# Fitting a nanobody to a PRD domain-containing protein

How does a binder grip a surface where oily side chains lie among acids and amides? It must cover the nonpolar patches without leaving the polar groups short of partners. That is the problem at this largely helical site on a PRD domain-containing protein from Vibrionaceae. All structures and binding effects here come from computational prediction, not laboratory measurement.

Target sequence: MISQVAHDGTVKAVDLLVSEWQLDTSTEQLQMAMTHLARATDRILSDQPITQGLDEDILAEIISDDDFPVIQATNRQILGGFGIEQAPDAENTFFLSNLFSLYCAK

Starting nanobody: EVQLVESGGGLVQTGGSLRLSCTASGSISILYVMGWYRQVPGTQYELVAGIIGDTTTLYEDSVKGRFTISRDNAKNTLYLQMNSLKPEDTGMYYCAGAPRGSNTKSWGQGTQVTVSS

Folding the sequences together gives this model.
């Protein structure tokens, strides 16, 4: 079950990714990433965020990638659509990994 | 808890190839991230290659173009194809993985790779 806020923000995120990254909305990868985004957003809004994030070595490789600035900027824009100024650290690492994977597959 | 077991290590000459395998006790598909790590004596563990989900791969610069990570969920196995091996690739290689929403890695026991000149 996801909230109206999570639903509405997720629709905005899909629209952004389609327009800027030209992603195919029918792919399982995009659908799974958006489902995870919606559920993570509801955890954040109900003050129940996960506390252990993405593997730190994998995260370090993502952060060091030349495309990371685009990933980070897009992440901030998407979270703004949910009214989230700063996501809890652990949740944010999975937002970044999802966007990174989508960017690589675009 | 998923248990991981590595195999495929051994002694090989410079320029040679090895394929490491990592087989899981449970379904490998529950692991969101997986990776191969190596430790050269006297050093910290280093991520050599990582995979996010099924298809997104990451490599340390020193192995790019020589090593390929892949996963086969039907065979419940993660692979590392190691080509053009160099003496500096010598070390103990470990498979590790973690499910989505957790940074607690399941680790294998390691397999030794020794590259002779």
């Amino acid at each position: 079950m996801i909230s109206q806020v999570a639903h509405d923000g997720t629709v905005k995120a899909v629209d952004l990714l389609v327009s800027e990254w030209q992603l195919d909305t029918s792919t399982e990868q995009l659908q799974m990433a958006m489902t995870h985004l919606a559920r993570a957003t509801d955890r954040i809004l109900s003050d129940q965020p996960i506390t252990q994030g993405l593997d730190e070595d994998i995260l370090a490789e993502i952060i060091s990638d030349d495309d990371f600035p685009v990933i980070q900027a897009t992440n901030r824009q998407i979270l703004g659509g949910f009214g989230i100024e700063q996501a809890p650290d652990a949740e944010n690492t999975f937002f970044l990994s999802n966007l990174f994977s989508l960017y690589c597959a675009k | 808890e998923v248990q991981l077991v590595e195999s495929g290590g051994g002694l090989v000459q410079t320029g040679g190839s090895l394929r490491l395998s990592c087989t899981a006790s449970g379904s490998i598909s529950i692991l969101y991230v997986m990776g191969w790590y190596r430790q050269v004596p006297g050093t910290q563990y280093e991520l050599v290659a990582g995979i996010i989900g099924d298809t997104t791969t990451l490599y340390e610069d020193s192995v790019k173009g020589r090593f390929t990570i892949s996963r086969d969920n039907a065979k419940n196995t993660l692979y590392l194809q190691m080509n053009s091996l160099k003496p500096e690739d010598t070390g103990m290689y470990y498979c590790a993985g973690a499910p989505r929403g957790s940074n607690t890695k399941s680790w294998g026991q390691g397999t030794q790779v020794t590259v002779s000149s």

Numbering runs sequentially along each chain, not by an antibody scheme. Every edit is in the nanobody, and each design is built on and compared with the best design so far.

## Across the three binding loops

Would Tyr32→Asn + Leu58→Ser + Ser102→Arg be considered an affinity-maturing change?

Prediction: No, it erodes affinity severely, and no reliable complex emerges. In the starting design, Tyr32 of CDR1 lies against target Leu54 and Phe94 and hydrogen-bonds to target Ser97 and Asn98. Leu58 of CDR2 rests on target Glu61 and Phe100, while Ser102 of CDR3 only grazes the surface. Lost nonpolar bulk may be responsible, but the edits cannot be judged separately.

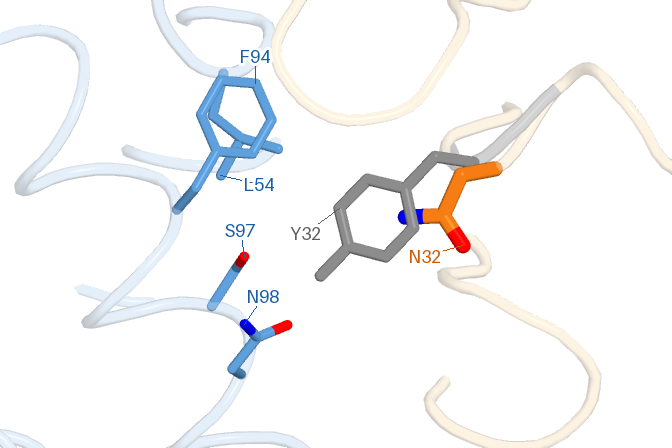
Tyr32→Asn overlaid on the earlier pose, with the old side chain gray, the new one orange, and target Leu54, Phe94, Ser97 and Asn98 blue. Here and below, any dashes link polar atoms that lie close in one sampled model; the text counts only contacts that most of the models share.

## CDR3 and CDR1

Is there any binding benefit from Lys105→His?

Prediction: None. It is a major liability, leaving no dependable pose. Lys105 in CDR3 forms salt bridges with target Asp55 and Asp57. Histidine is shorter and mostly uncharged at neutral pH, so it probably cannot satisfy this acidic patch.

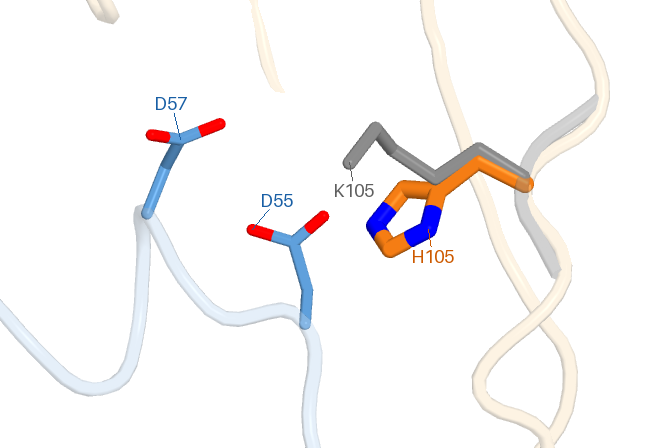
Lys105→His overlaid on the earlier pose, beside target Asp55 and Asp57.

Does Gly101→Lys undermine what the starting design already does well?

Prediction: Yes, badly, and the nanobody cannot be placed with confidence. Gly101 in CDR3 merely brushes target Gln52 and Phe94. The loop may need glycine's small size or backbone freedom here.

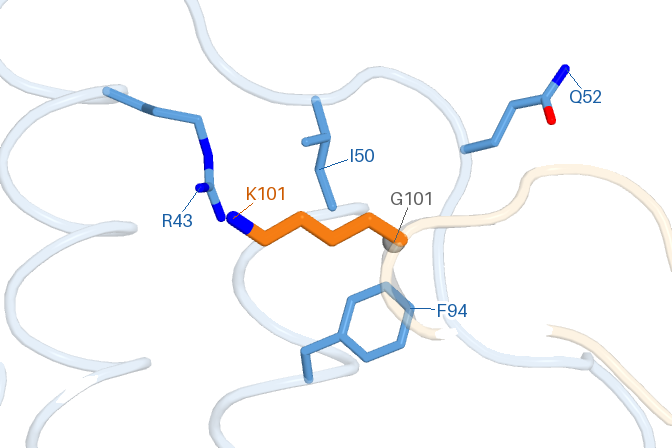
Gly101→Lys overlaid on the earlier pose, near target Arg43, Ile50, Gln52 and Phe94.

Would Val33→Lys + Arg100→Tyr + Gly101→Tyr count as affinity maturation?

Prediction: No, affinity falls steeply, with no trustworthy pose. Val33 in CDR1 normally touches target Ile58, and Arg100 in CDR3 leans on target Phe94. This design puts a charge at a nonpolar contact and adjacent rings in CDR3. Any of these could be the trouble.

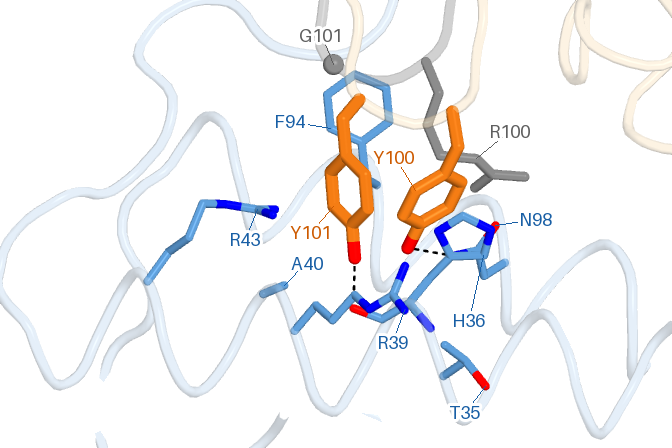
Arg100→Tyr + Gly101→Tyr, with target residues including His36, Arg39, Phe94 and Asn98.

Does binding benefit from Ser102→Gln?

Prediction: No benefit, no harm. Serine skims target Gln52 and Gly53, and glutamine adds only a glancing touch on target Phe94, suggesting a tolerant edge position. Framework Tyr37 loses its hydrogen bond to target Asp57 without evident cost. The starting design stays in place.

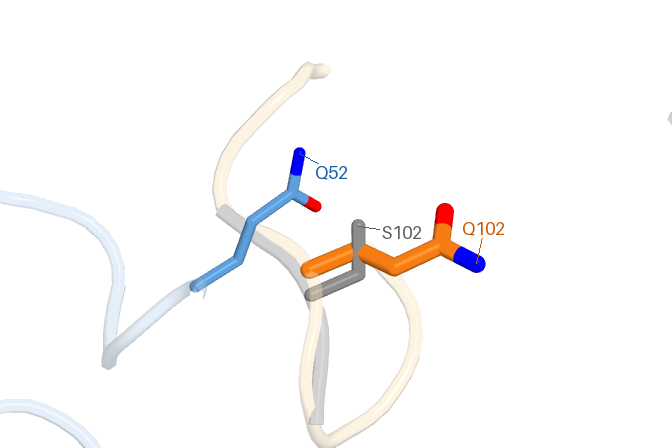
Ser102→Gln beside target Gln52.

Does Thr104→Ser undermine the nanobody's existing hold on the target?

Prediction: No, it builds on it, and this becomes the best design so far. Neither side chain makes steady contact with the target, so the contacts do not explain the gain. Removing threonine's methyl group might let CDR3 settle more easily.

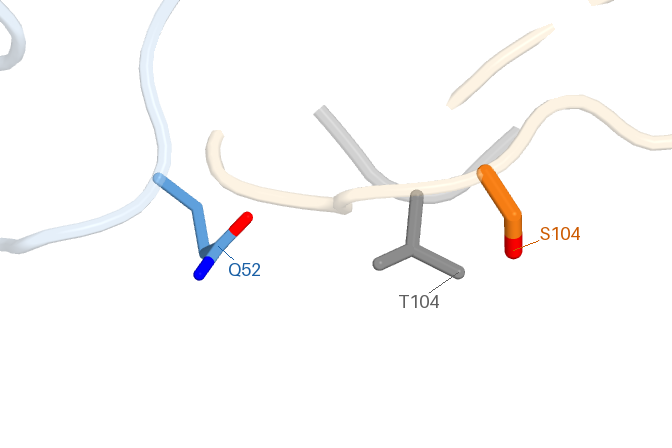
Thr104→Ser near target Gln52.

Would Val33→Tyr be an affinity-maturing edit?

Prediction: No, it erodes affinity. Valine touches target Ile58, and tyrosine extends that contact to target Leu54 and Asp55. Binder Tyr37 loses its hydrogen bond to target Asp57, though the same loss was harmless with Ser102→Gln. The ring may simply be too bulky, and valine stays.

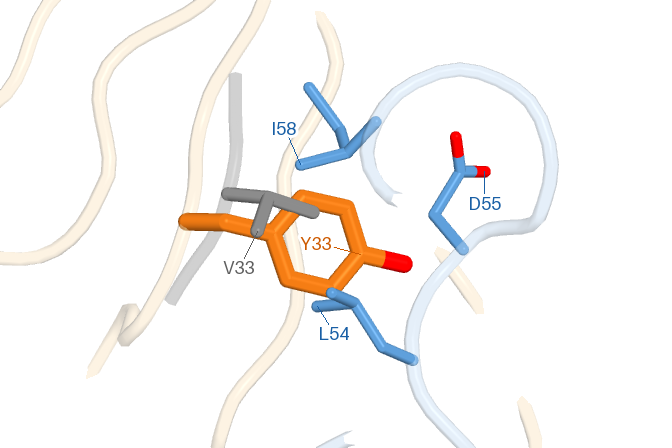
Val33→Tyr against target Leu54, Asp55 and Ile58.

## CDR2 and CDR3 along the helices

Is any binding benefit gained from Thr56→Lys?

Prediction: Yes, there is a benefit, and the edit is carried forward. Threonine in CDR2 sits against target Phe100, Ser101 and Cys104, hydrogen-bonding to the serine. Lysine gives up that bond but still lies along the phenylalanine and cysteine, and its tip forms a salt bridge with target Asp65. A hydrocarbon stem ending in a positive charge plausibly suits a nonpolar patch bordered by an acid.

The neighbors adjust too. Binder Ile52 gains contact with target Ser97 and Ser101, including a backbone hydrogen bond to the latter, while binder Tyr32 lets go of target Leu54, Phe94 and Ser97.

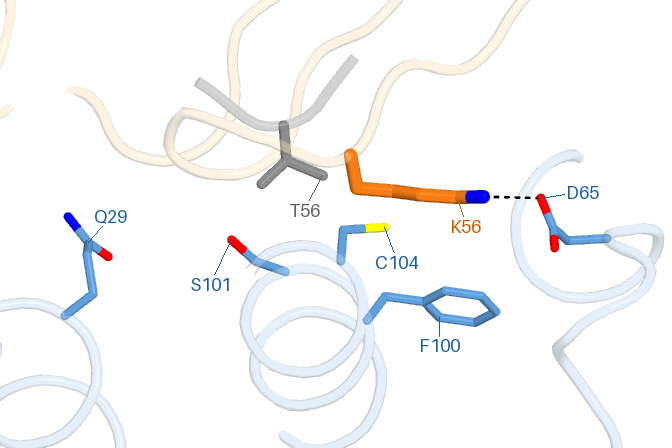
Thr56→Lys with target Gln29, Asp65, Phe100, Ser101 and Cys104.

Does Arg100→Thr + Ser102→Asp + Asn103→Ser undermine what the best design so far does well?

Prediction: No, it builds on it, and all three CDR3 edits are kept. By now Arg100 hydrogen-bonds to target Gln29 and Asn98 and rests on target Met32, Ala33 and His36. The shorter threonine retains the His36 contact and the Asn98 bond. Asp102 only grazes target Phe94, as serine did, and Ser103 preserves asparagine's hydrogen bond to target Gln52.

In CDR1, Ser29 gains a hydrogen bond to target Glu28, and Tyr32 gains one to the backbone of target Gln29. Binder Val33 leaves target Ile58, and binder Ile52 and Thr55 lose hydrogen bonds to target Ser101. A trimmer CDR3 may make room for CDR1, but no single edit can take the credit.

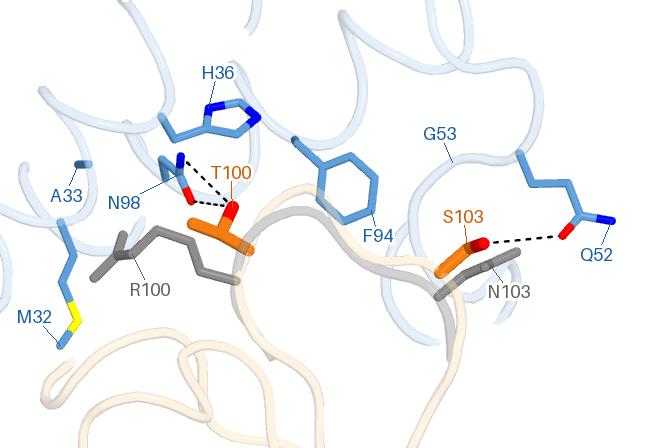
Arg100→Thr + Asn103→Ser, with target residues including Met32, His36, Gln52 and Asn98.

Would Gly53→Asp + Asp54→Thr + Gly101→Ile mature affinity?

Prediction: No, it erodes affinity sharply, and no convincing complex forms. In CDR2, Gly53 lightly touches target Gln29 and Ser101, and Asp54 makes a backbone hydrogen bond to that glutamine. Gly101 brushes target His36, Ile50 and Phe94. Replacing the glycines may crowd or stiffen both loops, though the individual effects are unresolved.

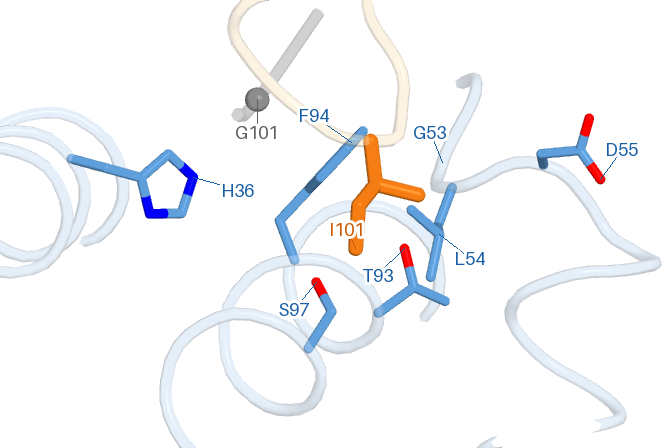
Gly101→Ile overlaid on the earlier pose, near target residues including His36, Leu54 and Phe94.

Can any binding benefit be expected from Ile52→Phe?

Prediction: None. It is a serious liability, and the pose becomes unreliable. Ile52 in CDR2 nestles among target Ile58, Ile62, Ser97 and Ser101. Phenylalanine is also hydrophobic, but its broad, rigid ring probably does not fit this space.

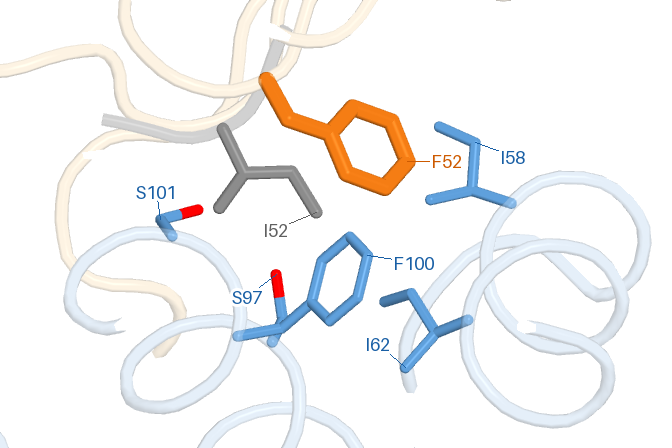
Ile52→Phe among target Ile58, Ile62, Ser97, Phe100 and Ser101.

Does Ser103→Glu undermine the grip of the best design so far?

Prediction: Yes, severely. Serine hydrogen-bonds to target Gln52. In a shifted pose, glutamate instead hydrogen-bonds to target His36, touches target Phe94 and forms a salt bridge with target Arg43, but also approaches the like charge of target Glu91. CDR1 loses its bonds to target Glu28 and Gln29. Repulsion and displacement seem to outweigh the new salt bridge.

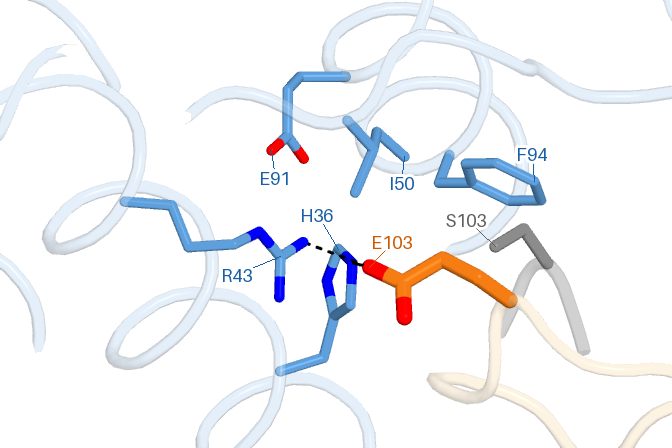
Ser103→Glu, with the old binder laid onto the new pose, near target His36, Arg43, Glu91 and Phe94.

## The rim and center of the interface

Would Gly53→Ser qualify as affinity-maturing?

Prediction: No, affinity drops greatly. Glycine skims target Gln29 and Ser101, whereas serine skims target Ser101 and Cys104. Binder Ile52 and Ser103 pick up contacts with target Phe100 and Phe94, respectively. However, binder Ser29 loses target Glu28, and binder Tyr32 loses target Asn98 and its bond to target Ser101. Even a small side chain here appears to unseat CDR1.

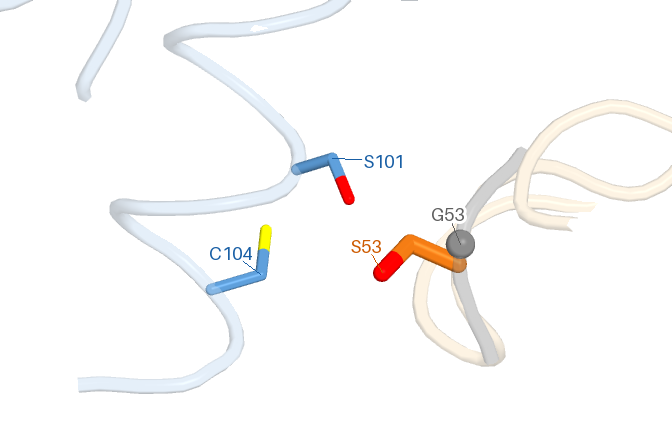
Gly53→Ser, with the old binder laid onto the new pose, beside target Ser101 and Cys104.

Does Ser29→Gly bring any binding benefit?

Prediction: None. It is a large liability. Serine's hydroxyl bonds to target Glu28, while glycine holds no steady contact and the nanobody adopts a different pose. The lost bond, a floppier CDR1, or both could be responsible.

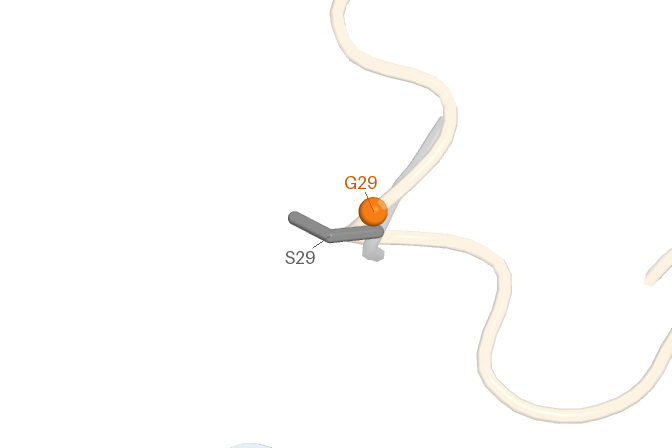
Ser29→Gly, with the old binder laid onto the new pose and no target residue near enough to draw.

Does Thr100→Met undermine what already works against the target?

Prediction: Yes, heavily. Threonine touches target His36 and hydrogen-bonds to target Asn98. Methionine still touches the asparagine but loses that bond, and it reaches to target Met32 and Ala33. Binder Tyr32 loses its hold on target Gln29 and Met32, suggesting that methionine competes with it for space.

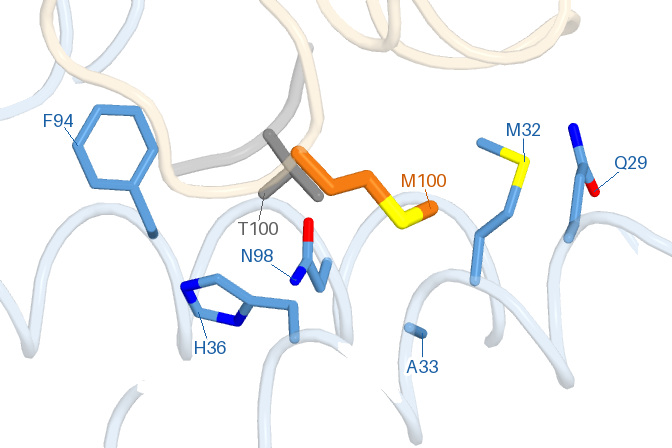
Thr100→Met with target residues including Gln29, Met32, Ala33, His36 and Asn98.

Would Ile52→Leu be considered affinity-maturing?

Prediction: No, it erodes affinity, though less than phenylalanine does. Leucine keeps isoleucine's contacts with target Ile62 and Ser97 but misses target Ile58 and Ser101. Binder Lys105 gains packing against target Asp55, while binder Tyr32 loses its bond to the backbone of target Gln29. The two side chains are isomers, so the branch position apparently matters.

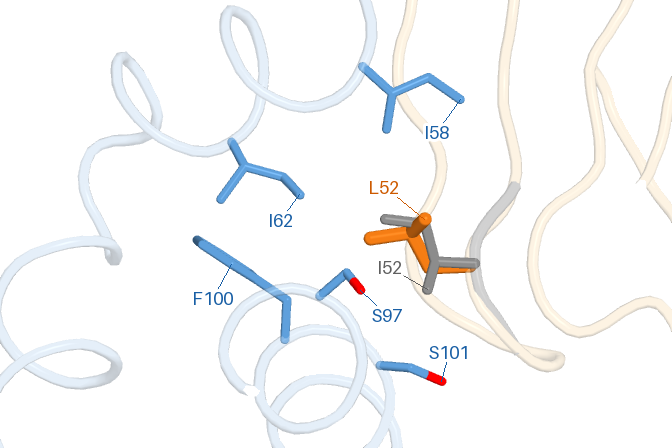
Ile52→Leu among target Ile58, Ile62, Ser97, Phe100 and Ser101.

Is there a binding benefit from Gly101→Leu?

Prediction: None. It is a severe liability. Glycine's light contacts with target His36, Ile50 and Phe94 disappear, and leucine finds no steady partner. The pose shifts, bringing binder Ile30 onto target Glu28, Gln29 and Met32 while binder Ser29 and Tyr32 lose their bonds there. Since lysine also fares poorly here, having a bulky side chain seems to matter more than its polarity.

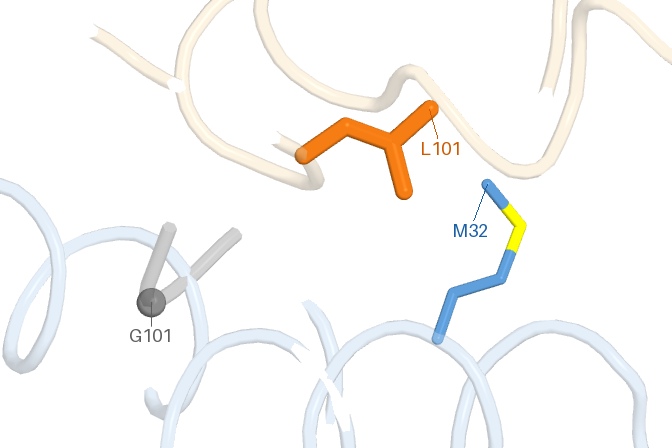
Gly101→Leu, with the old binder laid onto the new pose, near target Met32.

Does Lys56→Pro undermine what the best design so far achieves?

Prediction: Yes, drastically, with no credible pose remaining. Lysine pairs with target Asp65 and lies across target Phe100, Ser101 and Cys104. Proline lacks that charge and reach, but so does the threonine that worked earlier, so its constrained backbone may also distort CDR2.

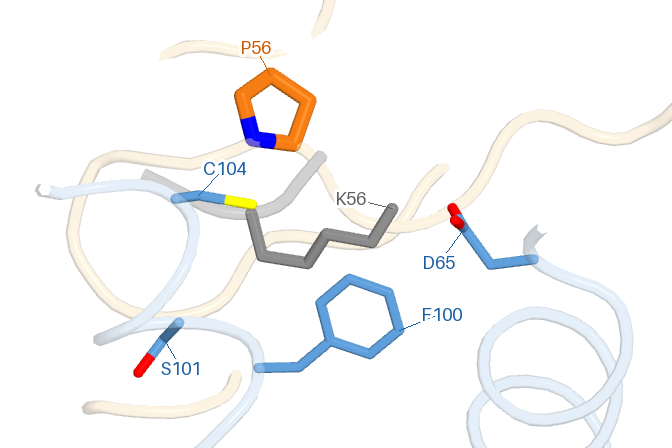
Lys56→Pro overlaid on the earlier pose, beside target Asp65, Phe100, Ser101 and Cys104.

## The assembled interface

The best design overall carries Thr56→Lys + Arg100→Thr + Ser102→Asp + Asn103→Ser + Thr104→Ser. It is predicted to bind far better than the starting nanobody, with a confidently modelled interface.

Final nanobody: EVQLVESGGGLVQTGGSLRLSCTASGSISILYVMGWYRQVPGTQYELVAGIIGDTKTLYEDSVKGRFTISRDNAKNTLYLQMNSLKPEDTGMYYCAGAPTGDSSKSWGQGTQVTVSS

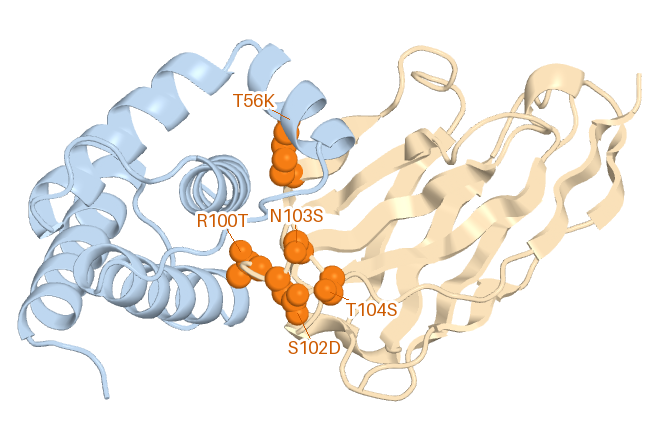
The whole final complex, with the target pale blue, the binder pale orange and the side chains that differ from the start as orange spheres.

What does this target want from a binder?

The predictions favor a snug aliphatic side chain, specifically binder Ile52, against target Ile58 and Ile62. Around it, binder Val33 meets target Leu54, framework Leu47 meets target Asp57 and Ile58, and binder Leu58 meets target Glu61. Long, positive side chains suit the acids, with binder Lys56 reaching target Asp65 and binder Lys105 reaching target Asp55.

Small hydroxyl-bearing residues supply hydrogen bonds: binder Ser29 to target Glu28, binder Thr55 to target Gln29 and Ser101, binder Thr100 to target Asn98, and binder Ser103 to target Gln52. Binder Tyr32 combines ring packing on target Met32 and Asn98 with bonds to target Gln29 and Ser101. Serine is also preferred to threonine at binder position 104, despite making no steady contact.

The predictions argue against replacing the binder's Gly53 or Gly101, putting rings at its positions 33 or 52, or placing proline at 56, methionine at 100 or glutamate at 103. They give little reward to new contacts that come at the expense of CDR1's hold on the target.